Biochemist: The target is the type II bacterial toxin-antitoxin system ParE-like toxin domain-containing protein from Patescibacteria group, and the binder is a nanobody, numbered sequentially along the chain shown.
Target sequence: MNNISFTLEAHKAVKKDLKKIYPKAAKEIVNKVIPHILENPSIGLPLVGILKGYSKIEFHYQGVSYRIVYNIDREMKIVFIIAVGSREKIYERLMRRIS
Starting nanobody: QVQLVESGGGLVQAGGSLRLSCAVSGRTSSNDSVGWFRQAPGKEREFVATISLIFDLTLYADSVKGRFTISRDTAKNMVFLQMNSLKIEDTALYYCAVRRGWTADPGRPLSLVIYWGQGTQVTVSS

In silico complex, binder last:
């Protein structure tokens, strides 16, 4: 049986993030990438500077690089998805959502 | 305050189909999930299926995979459980439920459920 113990939550804007990218890439992110993060939240690259405490994972689909940024509450067992997007859009989204 | 009203239960022959509906009224969080649990007489309430409201991620109990499908109608604020190829052991009181977040672990305690419906009876006869 699946031994994932983390609960998945997300910033309210993430649904719109997913609608702004190629539908097949969004489907892969939701059905494969996000569940993999839940299985082992440590697989992402920790971010630095003012983004310390957040992690990112990259997902390549048909020549486009997507990023999923999340943080981990290990005490409450929550993976919180902050933003999804292309490389160029992700930083602006993060800065608005973490302030 | 959230209220959940189930409908669509009834008596059906083994191999038949039923569609359960759950009308969700009141304010849910986009981070909630809506799901179905069931309880047969003398047994503990068990997980059946769930769908996340933000991701539309679904999860099914192994006993219903391939036979049951959870879906939703966002405009009508409804969640459905299509039950095909019904078996006698599917007989139970079926509850709609709202829980915080979504998890791929069907063994998580029922305490994460925030709201329960009143239940709708499904009876499968031979």
């Amino acid at each position: 049986m699946n031994n994932i113990s983390f609960t998945l939550e997300a910033h309210k804007a993430v649904k719109k993030d997913l609608k702004k990218i190629y539908p097949k890439a969004a489907k892969e992110i939701v059905n494969k990438v996000i569940p993999h993060i839940l299985e082992n939240p440590s697989i992402g690259l920790p971010l630095v500077g003012i983004l310390k405490g957040y992690s990112k994972i990259e997902f390549h689909y048909q020549g486009v690089s997507y990023r999923i940024v999340y943080n981990i509450d290990r005490e409450m067992k929550i993976v919180f998805i902050i933003a999804v997007g292309s490389r160029e859009k992700i930083y602006e989204r993060l800065m608005r959502r973490i302030s | 305050q959230v209220q959940l009203v189930e409908s669509g239960g009834g008596l059906v022959q083994a191999g038949g189909s039923l569609r359960l509906s759950c009308a969700v009224s009141g304010r849910t969080s986009s981070n909630d999930s809506v799901g179905w649990f069931r309880q047969a007489p003398g047994k503990e309430r068990e997980f059946v299926a769930t769908i996340s409201l933000i991701f539309d991620l679904t999860l099914y109990a192994d006993s219903v995979k391939g036979r049951f499908t959870i879906s939703r109608d966002t405009a009508k604020n409804m969640v459905f459980l299509q039950m095909n190829s019904l078996k006698i052991e599917d007989t139970a009181l079926y509850y709609c439920a709202v829980r915080r977040g979504w998890t791929a672990d069907p063994g998580r305690p029922l305490s994460l459920v925030i709201y329960w419906g009143q239940g709708t009876q499904v009876t499968v006869s031979s």
Every structure and every verdict on binding discussed here is computed, not measured. The first variant carries I54->M in CDR2 and P109->V in CDR3. What do the old residues do, and what changes?

Structural biologist: In the starting model, binder I54 packs against target K15, while P109 has no steady contact with the target. The variant comes out far ahead in the prediction, so both mutations enter the parent sequence. M54 now lies against target A10 as well as K15, and V109 still touches nothing steadily. Elsewhere in CDR3, R99 gains an H-bond to target T7, R100 packs on E9 and L112 on T7. F55 loses I34, and R108 loses its H-bond to T7. Methionine's long, flexible side chain probably suits this spot, but the two mutations arrive together and their shares can't be separated.

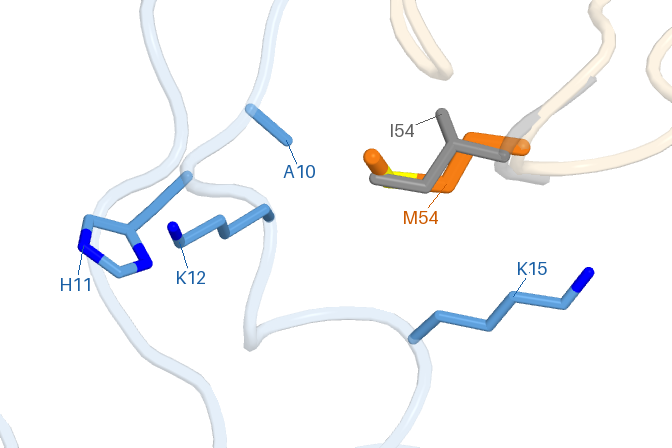
I54->M in close-up, with the old side chain in gray, the new one in orange and target residues A10, H11, K12 and K15 in blue. Throughout, dashed lines are the polar contacts of just the one model drawn; the text counts only contacts that most of the models share.

Biochemist: Next come two CDR3 mutations, R99->A and A104->T. R99 has just gained that bond to T7. Does removing it matter?

Structural biologist: R99 gives up its H-bond to target T7, and A104 starts with only a light touch on S5. Even so, predicted binding is stronger, and both mutations are carried forward. A99 has no steady contact, but T104 now packs on target P35. F55 recovers I34, D105 gains an H-bond to S5, and R108 packs on I4. On the debit side, M54 no longer packs on K15, and R100 loses its packing and salt bridge with E9. Threonine is larger than alanine, which may be why it reaches P35; how much each mutation contributes stays open.

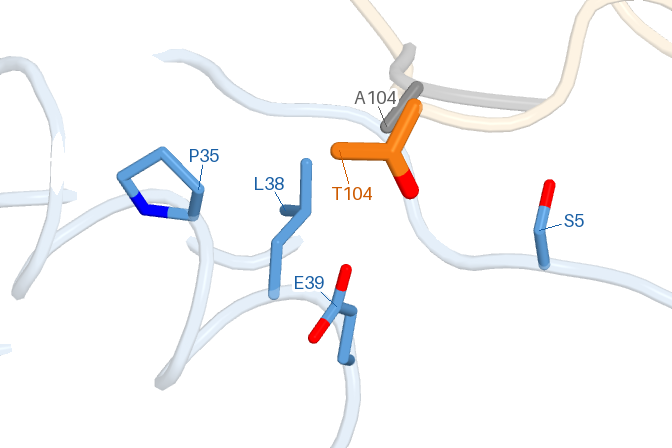
A104->T in close-up, with target residues S5, P35, L38 and E39.

Biochemist: Staying in CDR3, the next variant pairs T103->S with D105->L. One is a small trim, the other swaps charge for grease.

Structural biologist: In the parent sequence, T103 H-bonds to the side chain of target S5 and to the backbone of F6, while D105 H-bonds to S5 and packs on it. With both changed, the modelled interface deteriorates, and the parent sequence stands. S103 keeps the S5 bond but loses the one to F6. L105 packs on I4 and S5, yet its side chain cannot H-bond. R108 shifts too, trading its packing on I4, S5 and T7 for H-bonds to T7 and the backbone of M76. The lost polar contacts plausibly outweigh the new greasy one.

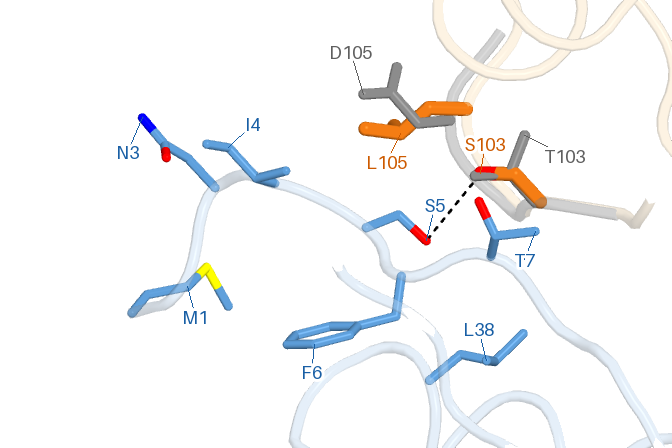
T103->S and D105->L in close-up, with target residues M1, N3, I4, S5, F6, T7 and L38.

Biochemist: What about D32->N in CDR1 together with S111->G in CDR3?

Structural biologist: Neither D32 nor S111 has a steady contact with the target. The prediction puts this variant level with the parent sequence, which is kept. N32 and G111 make no steady contacts either, so a neutral result is what one would expect from positions off the interface.

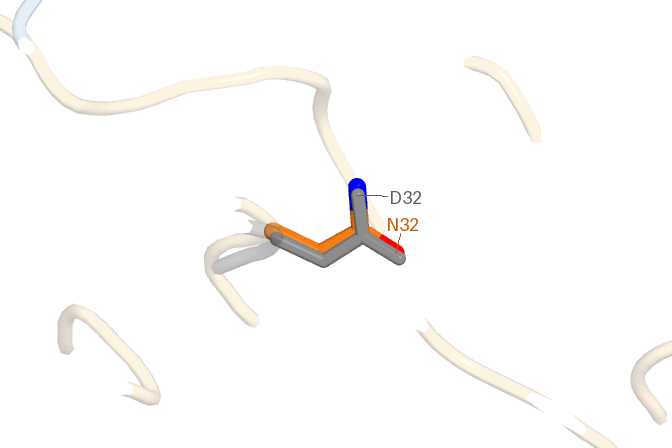
D32->N in close-up, with no target residue near enough to be drawn.

Biochemist: T104 faces P35, so a greasier residue might fit there. The variant is T104->I with L112->I.

Structural biologist: T104 packs on target P35, and L112 on T7. Predicted binding is essentially unchanged, and the parent sequence is retained. I104 does spread further, over P35, L38 and E39, while I112 stays on T7, and M54 picks up V14. Against that, T103 loses its H-bond to the F6 backbone and R108 its packing on S5. The gains and losses may simply cancel.

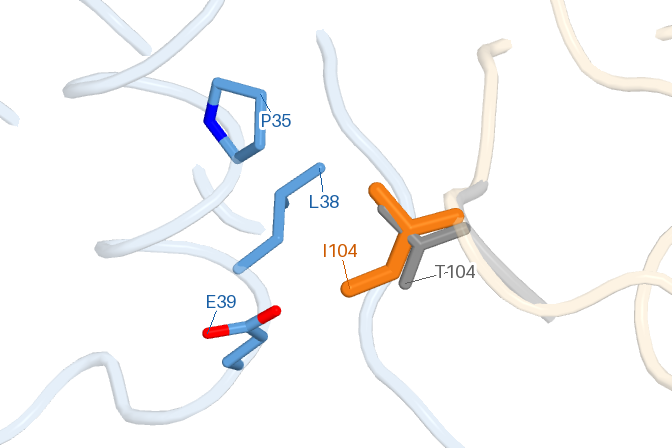
T104->I in close-up, with target residues P35, L38 and E39.

Biochemist: Now G101->F and T103->Q, both in CDR3. G101 has no side chain to offer; could an aromatic ring fill space there?

Structural biologist: G101 only grazes target L8 and E9, and T103 holds its two H-bonds, to S5 and the F6 backbone. The variant falls far behind in the prediction, so the parent sequence remains. F101 does pack on T7 and E9, and Q103 keeps the S5 bond and packs on T7, but the F6 bond is gone. D105 loses its contacts with S5, and R108 its packing there. L57 and T104 gain P35 and L38 respectively, without rescuing the result. A bulky ring in place of glycine may disturb the loop, though Q103 could share the blame.

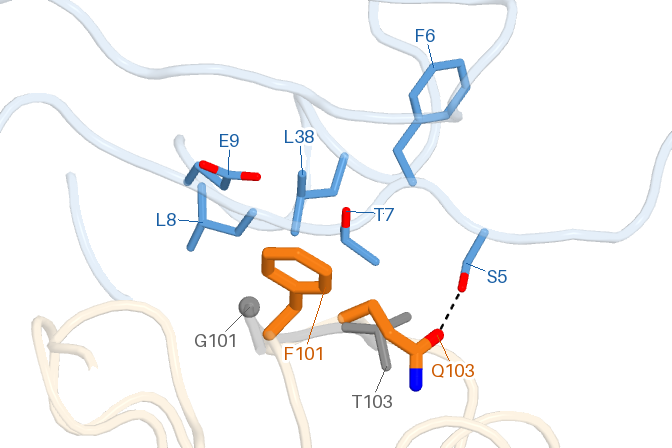
G101->F and T103->Q in close-up, with target residues S5, F6, T7, L8, E9 and L38.

Biochemist: The same glycine is tested with proline: G101->P, alongside T104->L.

Structural biologist: The starting contacts are G101's faint touch on L8 and E9 and T104's packing on P35. This variant is also far weaker by prediction, and the parent sequence is unchanged. The model doesn't settle on a trustworthy binding arrangement, so there are no new contacts to interpret. Proline is much more rigid than glycine, which could upset the loop, but the contacts can't confirm that or clear T104->L.

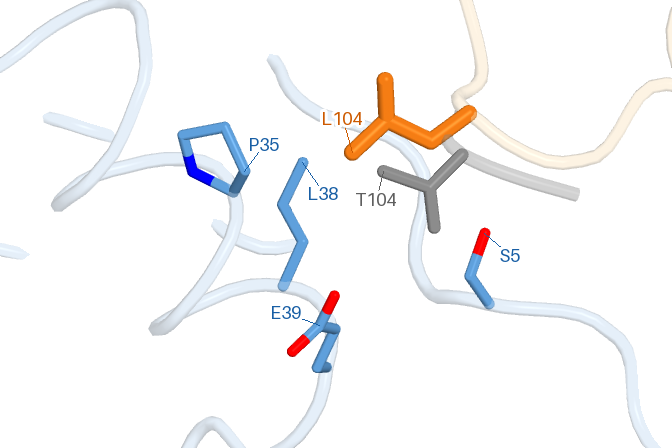
T104->L in close-up, with target residues S5, P35, L38 and E39.

Biochemist: D105->N removes a charge while keeping the size and polarity. It comes with I114->L, also in CDR3.

Structural biologist: D105 H-bonds to target S5 and packs on it; I114 has no steady contact. The variant ties with the parent sequence in the prediction, and the parent is kept. N105 merely brushes S5, L114 still touches nothing steadily, and R100 packs on E9. A negative charge at 105 therefore seems dispensable when a polar residue of similar size replaces it.

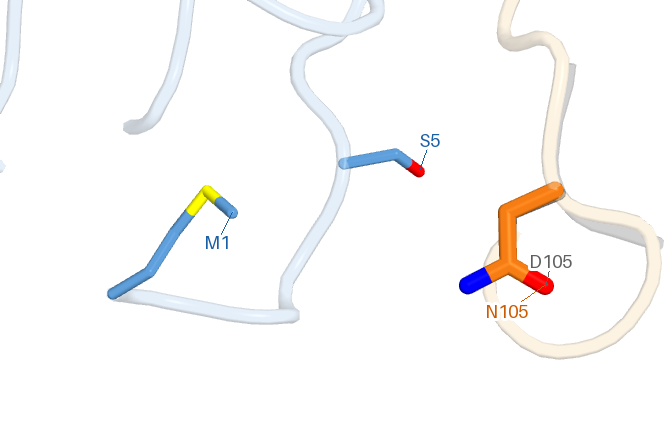
D105->N in close-up, with target residues M1 and S5.

Biochemist: The next pair spans two loops: L57->Y in CDR2 and R108->S in CDR3.

Structural biologist: L57 packs on target V30. R108 packs on I4, S5 and T7 and H-bonds to the S5 backbone. Together the mutations leave the modelled interface far worse, so they are dropped. Y57 moves its packing to P35, and S108 keeps only an H-bond to S5. W102 also loses L38, and T103 its bond to S5. Serine is too short to replace arginine's broad contact, a likely part of the loss, although Y57 isn't tested separately.

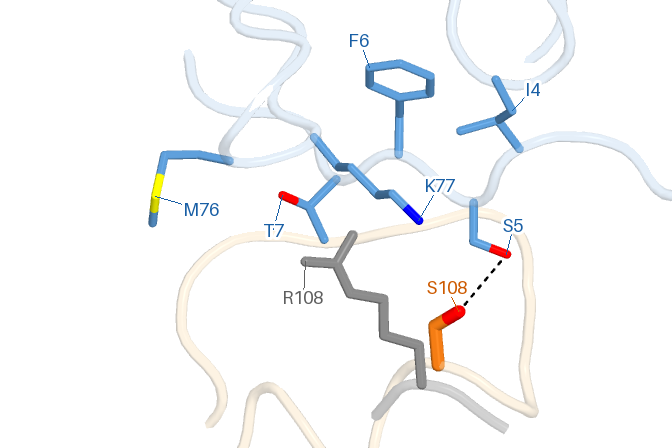
R108->S in close-up, with target residues I4, S5, F6, T7, M76 and K77.

Biochemist: Then M54->S in CDR2 with T103->R in CDR3. Arginine could at least make more H-bonds.

Structural biologist: M54 packs on target A10, and T103 bonds to S5 and the F6 backbone. Predicted binding is weaker, and the parent sequence holds. S54 just skims K15. R103 does form H-bonds, to T7 and the S5 backbone, and packs on T7, while T104 gains L38 and an H-bond to E39. But F55 loses I34, D105 its packing on S5, and R108 its bond to the S5 backbone. Small, polar serine probably can't replace methionine's greasy contact, and the larger R103 may displace its neighbours.

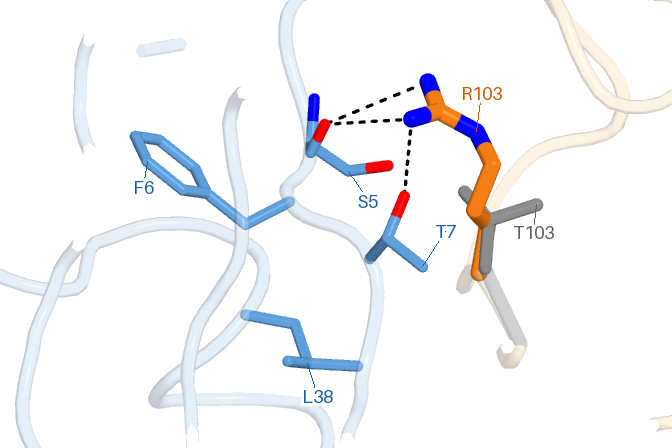
T103->R in close-up, with target residues S5, F6, T7 and L38.

Biochemist: What if the CDR3 tryptophan shrinks and a neighbour grows: W102->V with D105->W?

Structural biologist: W102 packs on target L8 and L38 and shares a backbone-to-backbone H-bond with L8. D105 has its S5 contacts. The variant lands far behind in the prediction, leaving the parent sequence in place. V102 keeps the backbone bond but loses the side-chain packing, and W105 finds no steady contact at all. T103 loses both H-bonds and F55 loses V14, while L57 gains P35. Valine is probably too small to cover what tryptophan covers, though W105 may do harm as well.

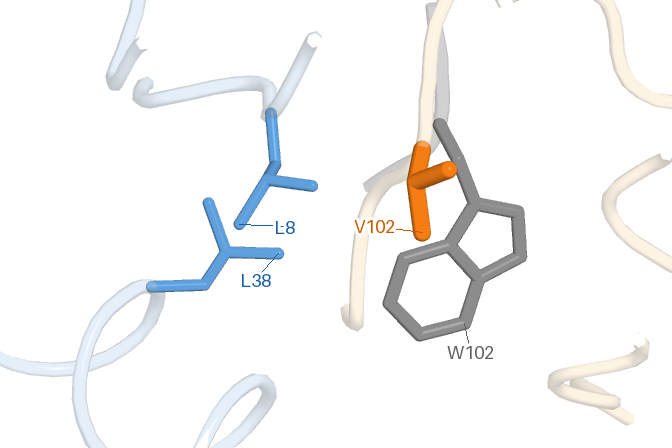
W102->V in close-up, with target residues L8 and L38.

Biochemist: F55 in CDR2 touches more of the target than any other residue so far. The variant is F55->N with R100->P in CDR3.

Structural biologist: F55 packs on target L8, A10, V14, L18, V30 and I34, a greasy patch; R100 only grazes E9. Here the predicted binding is much weaker, and the parent sequence carries on. No dependable pose emerges, so new contacts can't be read. Polar asparagine is a poor match for that patch, which is the likelier cause, but R100->P can't be excluded.

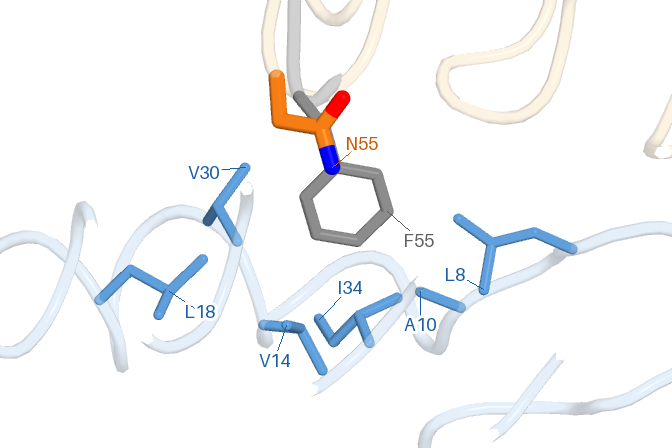
F55->N in close-up, laid onto the earlier design's pose, with target residues L8, A10, V14, L18, V30 and I34.

Biochemist: Back to the glycine, now with an aliphatic side chain: G101->L, plus L112->Q.

Structural biologist: G101 lightly touches L8 and E9, and L112 packs on T7. The modelled interface again deteriorates sharply, and neither mutation is kept. L101 gains packing on T7, E9 and I78, but Q112 has no steady contact, and R108 loses T7. Added contact at 101 doesn't pay, perhaps because the loop needs glycine's small size, while the loss at 112 may add to the damage.

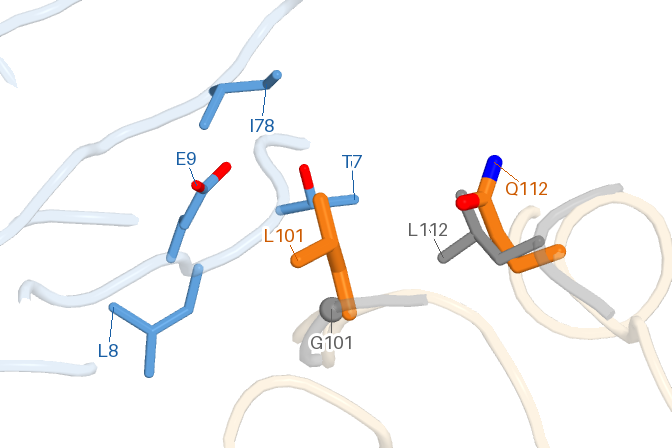
G101->L and L112->Q in close-up, with target residues T7, L8, E9 and I78.

Biochemist: M54->T and D105->Y come next. Tyrosine offers both a ring and a hydroxyl.

Structural biologist: M54 packs on A10, and D105 H-bonds to S5 and packs on it. This variant, too, is far behind by prediction, and the parent sequence stays. T54 packs on K15 instead of A10, and the backbone of neighbouring L53 H-bonds to K15. Y105 packs on I4 and S5 and H-bonds to the I4 backbone. However, T103 loses both its H-bonds, and R108 loses I4. Tyrosine's bulk may crowd out those neighbours, with T54 a possible contributor.

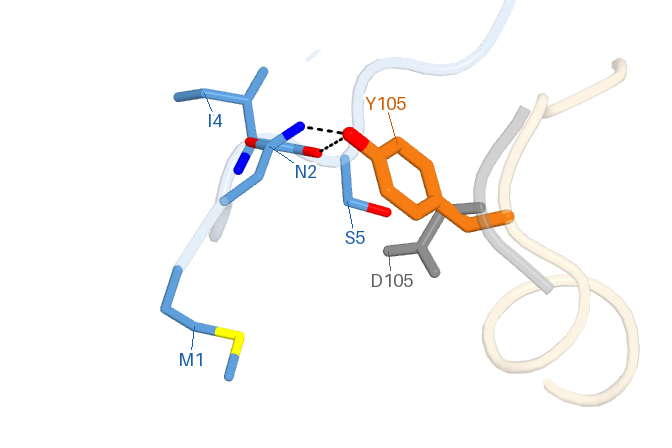
D105->Y in close-up, with target residues M1, N2, I4 and S5.

Biochemist: Can another greasy residue stand in for F55? The variant is F55->M with D105->E.

Structural biologist: F55 covers its six-residue patch, and D105 holds S5. Predicted binding is weaker, so the parent sequence is retained. M55 still packs on L8, L18, V30 and I34 but misses A10 and V14. E105 preserves both contacts with S5. M54 gains K15 and T104 gains L38, while T103 loses the F6 backbone and R108 its packing on S5 and T7. Methionine is greasy but lacks the aromatic ring, which may explain the thinner coverage.

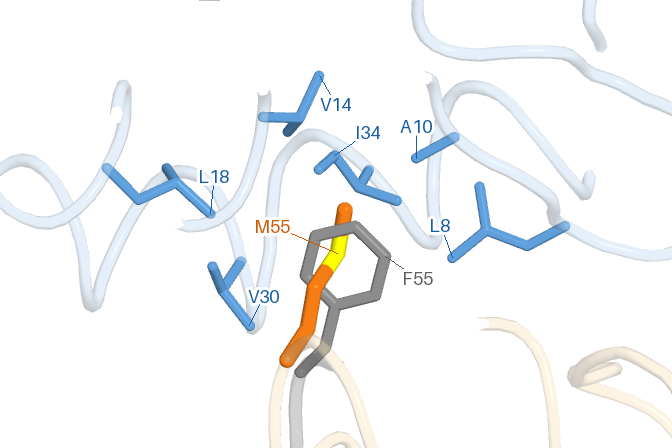
F55->M, from the variant with D105->E, in close-up with target residues L8, A10, V14, L18, V30 and I34.

Biochemist: And F55->M again, this time with D105->S?

Structural biologist: The starting contacts are the same: F55 on its patch, D105 on S5. The variant comes out behind in the prediction, and the parent sequence is still the reference. M55 packs only on L8, L18 and I34, S105 barely meets S5, and R108 loses its packing there. Methionine trails with either partner at 105, which fits a preference for the aromatic ring, though neither variant tests it alone.

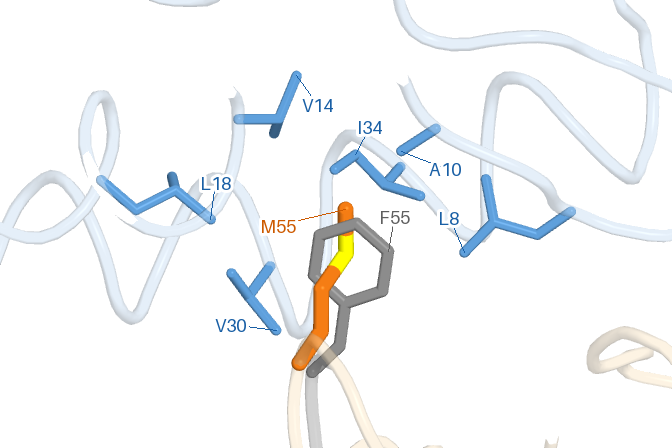
F55->M, from the variant with D105->S, in close-up with target residues L8, A10, V14, L18, V30 and I34.

Biochemist: Which sequence stands at the end, then?

Structural biologist: The overall best is the starting nanobody with I54->M, P109->V, R99->A and A104->T, predicted to bind far better than the start.
Final nanobody: QVQLVESGGGLVQAGGSLRLSCAVSGRTSSNDSVGWFRQAPGKEREFVATISLMFDLTLYADSVKGRFTISRDTAKNMVFLQMNSLKIEDTALYYCAVARGWTTDPGRVLSLVIYWGQGTQVTVSS

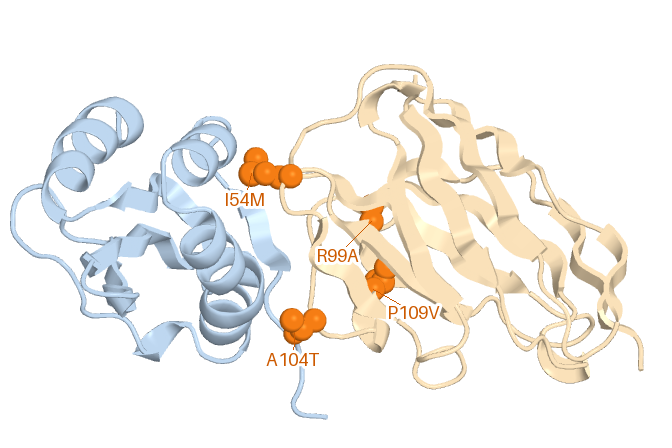
The whole final complex, with the target in pale blue, the binder in pale orange and the side chains that differ from the start as orange spheres.

Biochemist: What does this target want from a binder?

Structural biologist: Above all, the predictions favor a large aromatic side chain at 55, filling the greasy patch of target L8, A10, V14, L18, V30 and I34. Methionine falls short there, and asparagine fares far worse. Beside it, they favor methionine at 54 over serine or threonine, and W102 over L8 and L38.

Along target I4 to T7, the favored set is T103, a compact polar residue at 105, and R108. Serine, glutamine and arginine at 103 all lose the F6 backbone bond in variants that fall behind. At 105, aspartate and asparagine do equally well, while leucine, tyrosine and tryptophan appear in losing variants. Size and polarity aren't the whole story, since serine and glutamate also trail, each alongside F55->M.

Keep glycine at 101: phenylalanine, proline and leucine all come with large losses, even when they add contacts. At 104, threonine or isoleucine suits P35, and at 112 a greasy residue suits T7. Leave L57 on V30, since its only replacement comes in a losing pair. Most of these mutations are tested in pairs, so each lesson is a strong hint from prediction, not an isolated effect.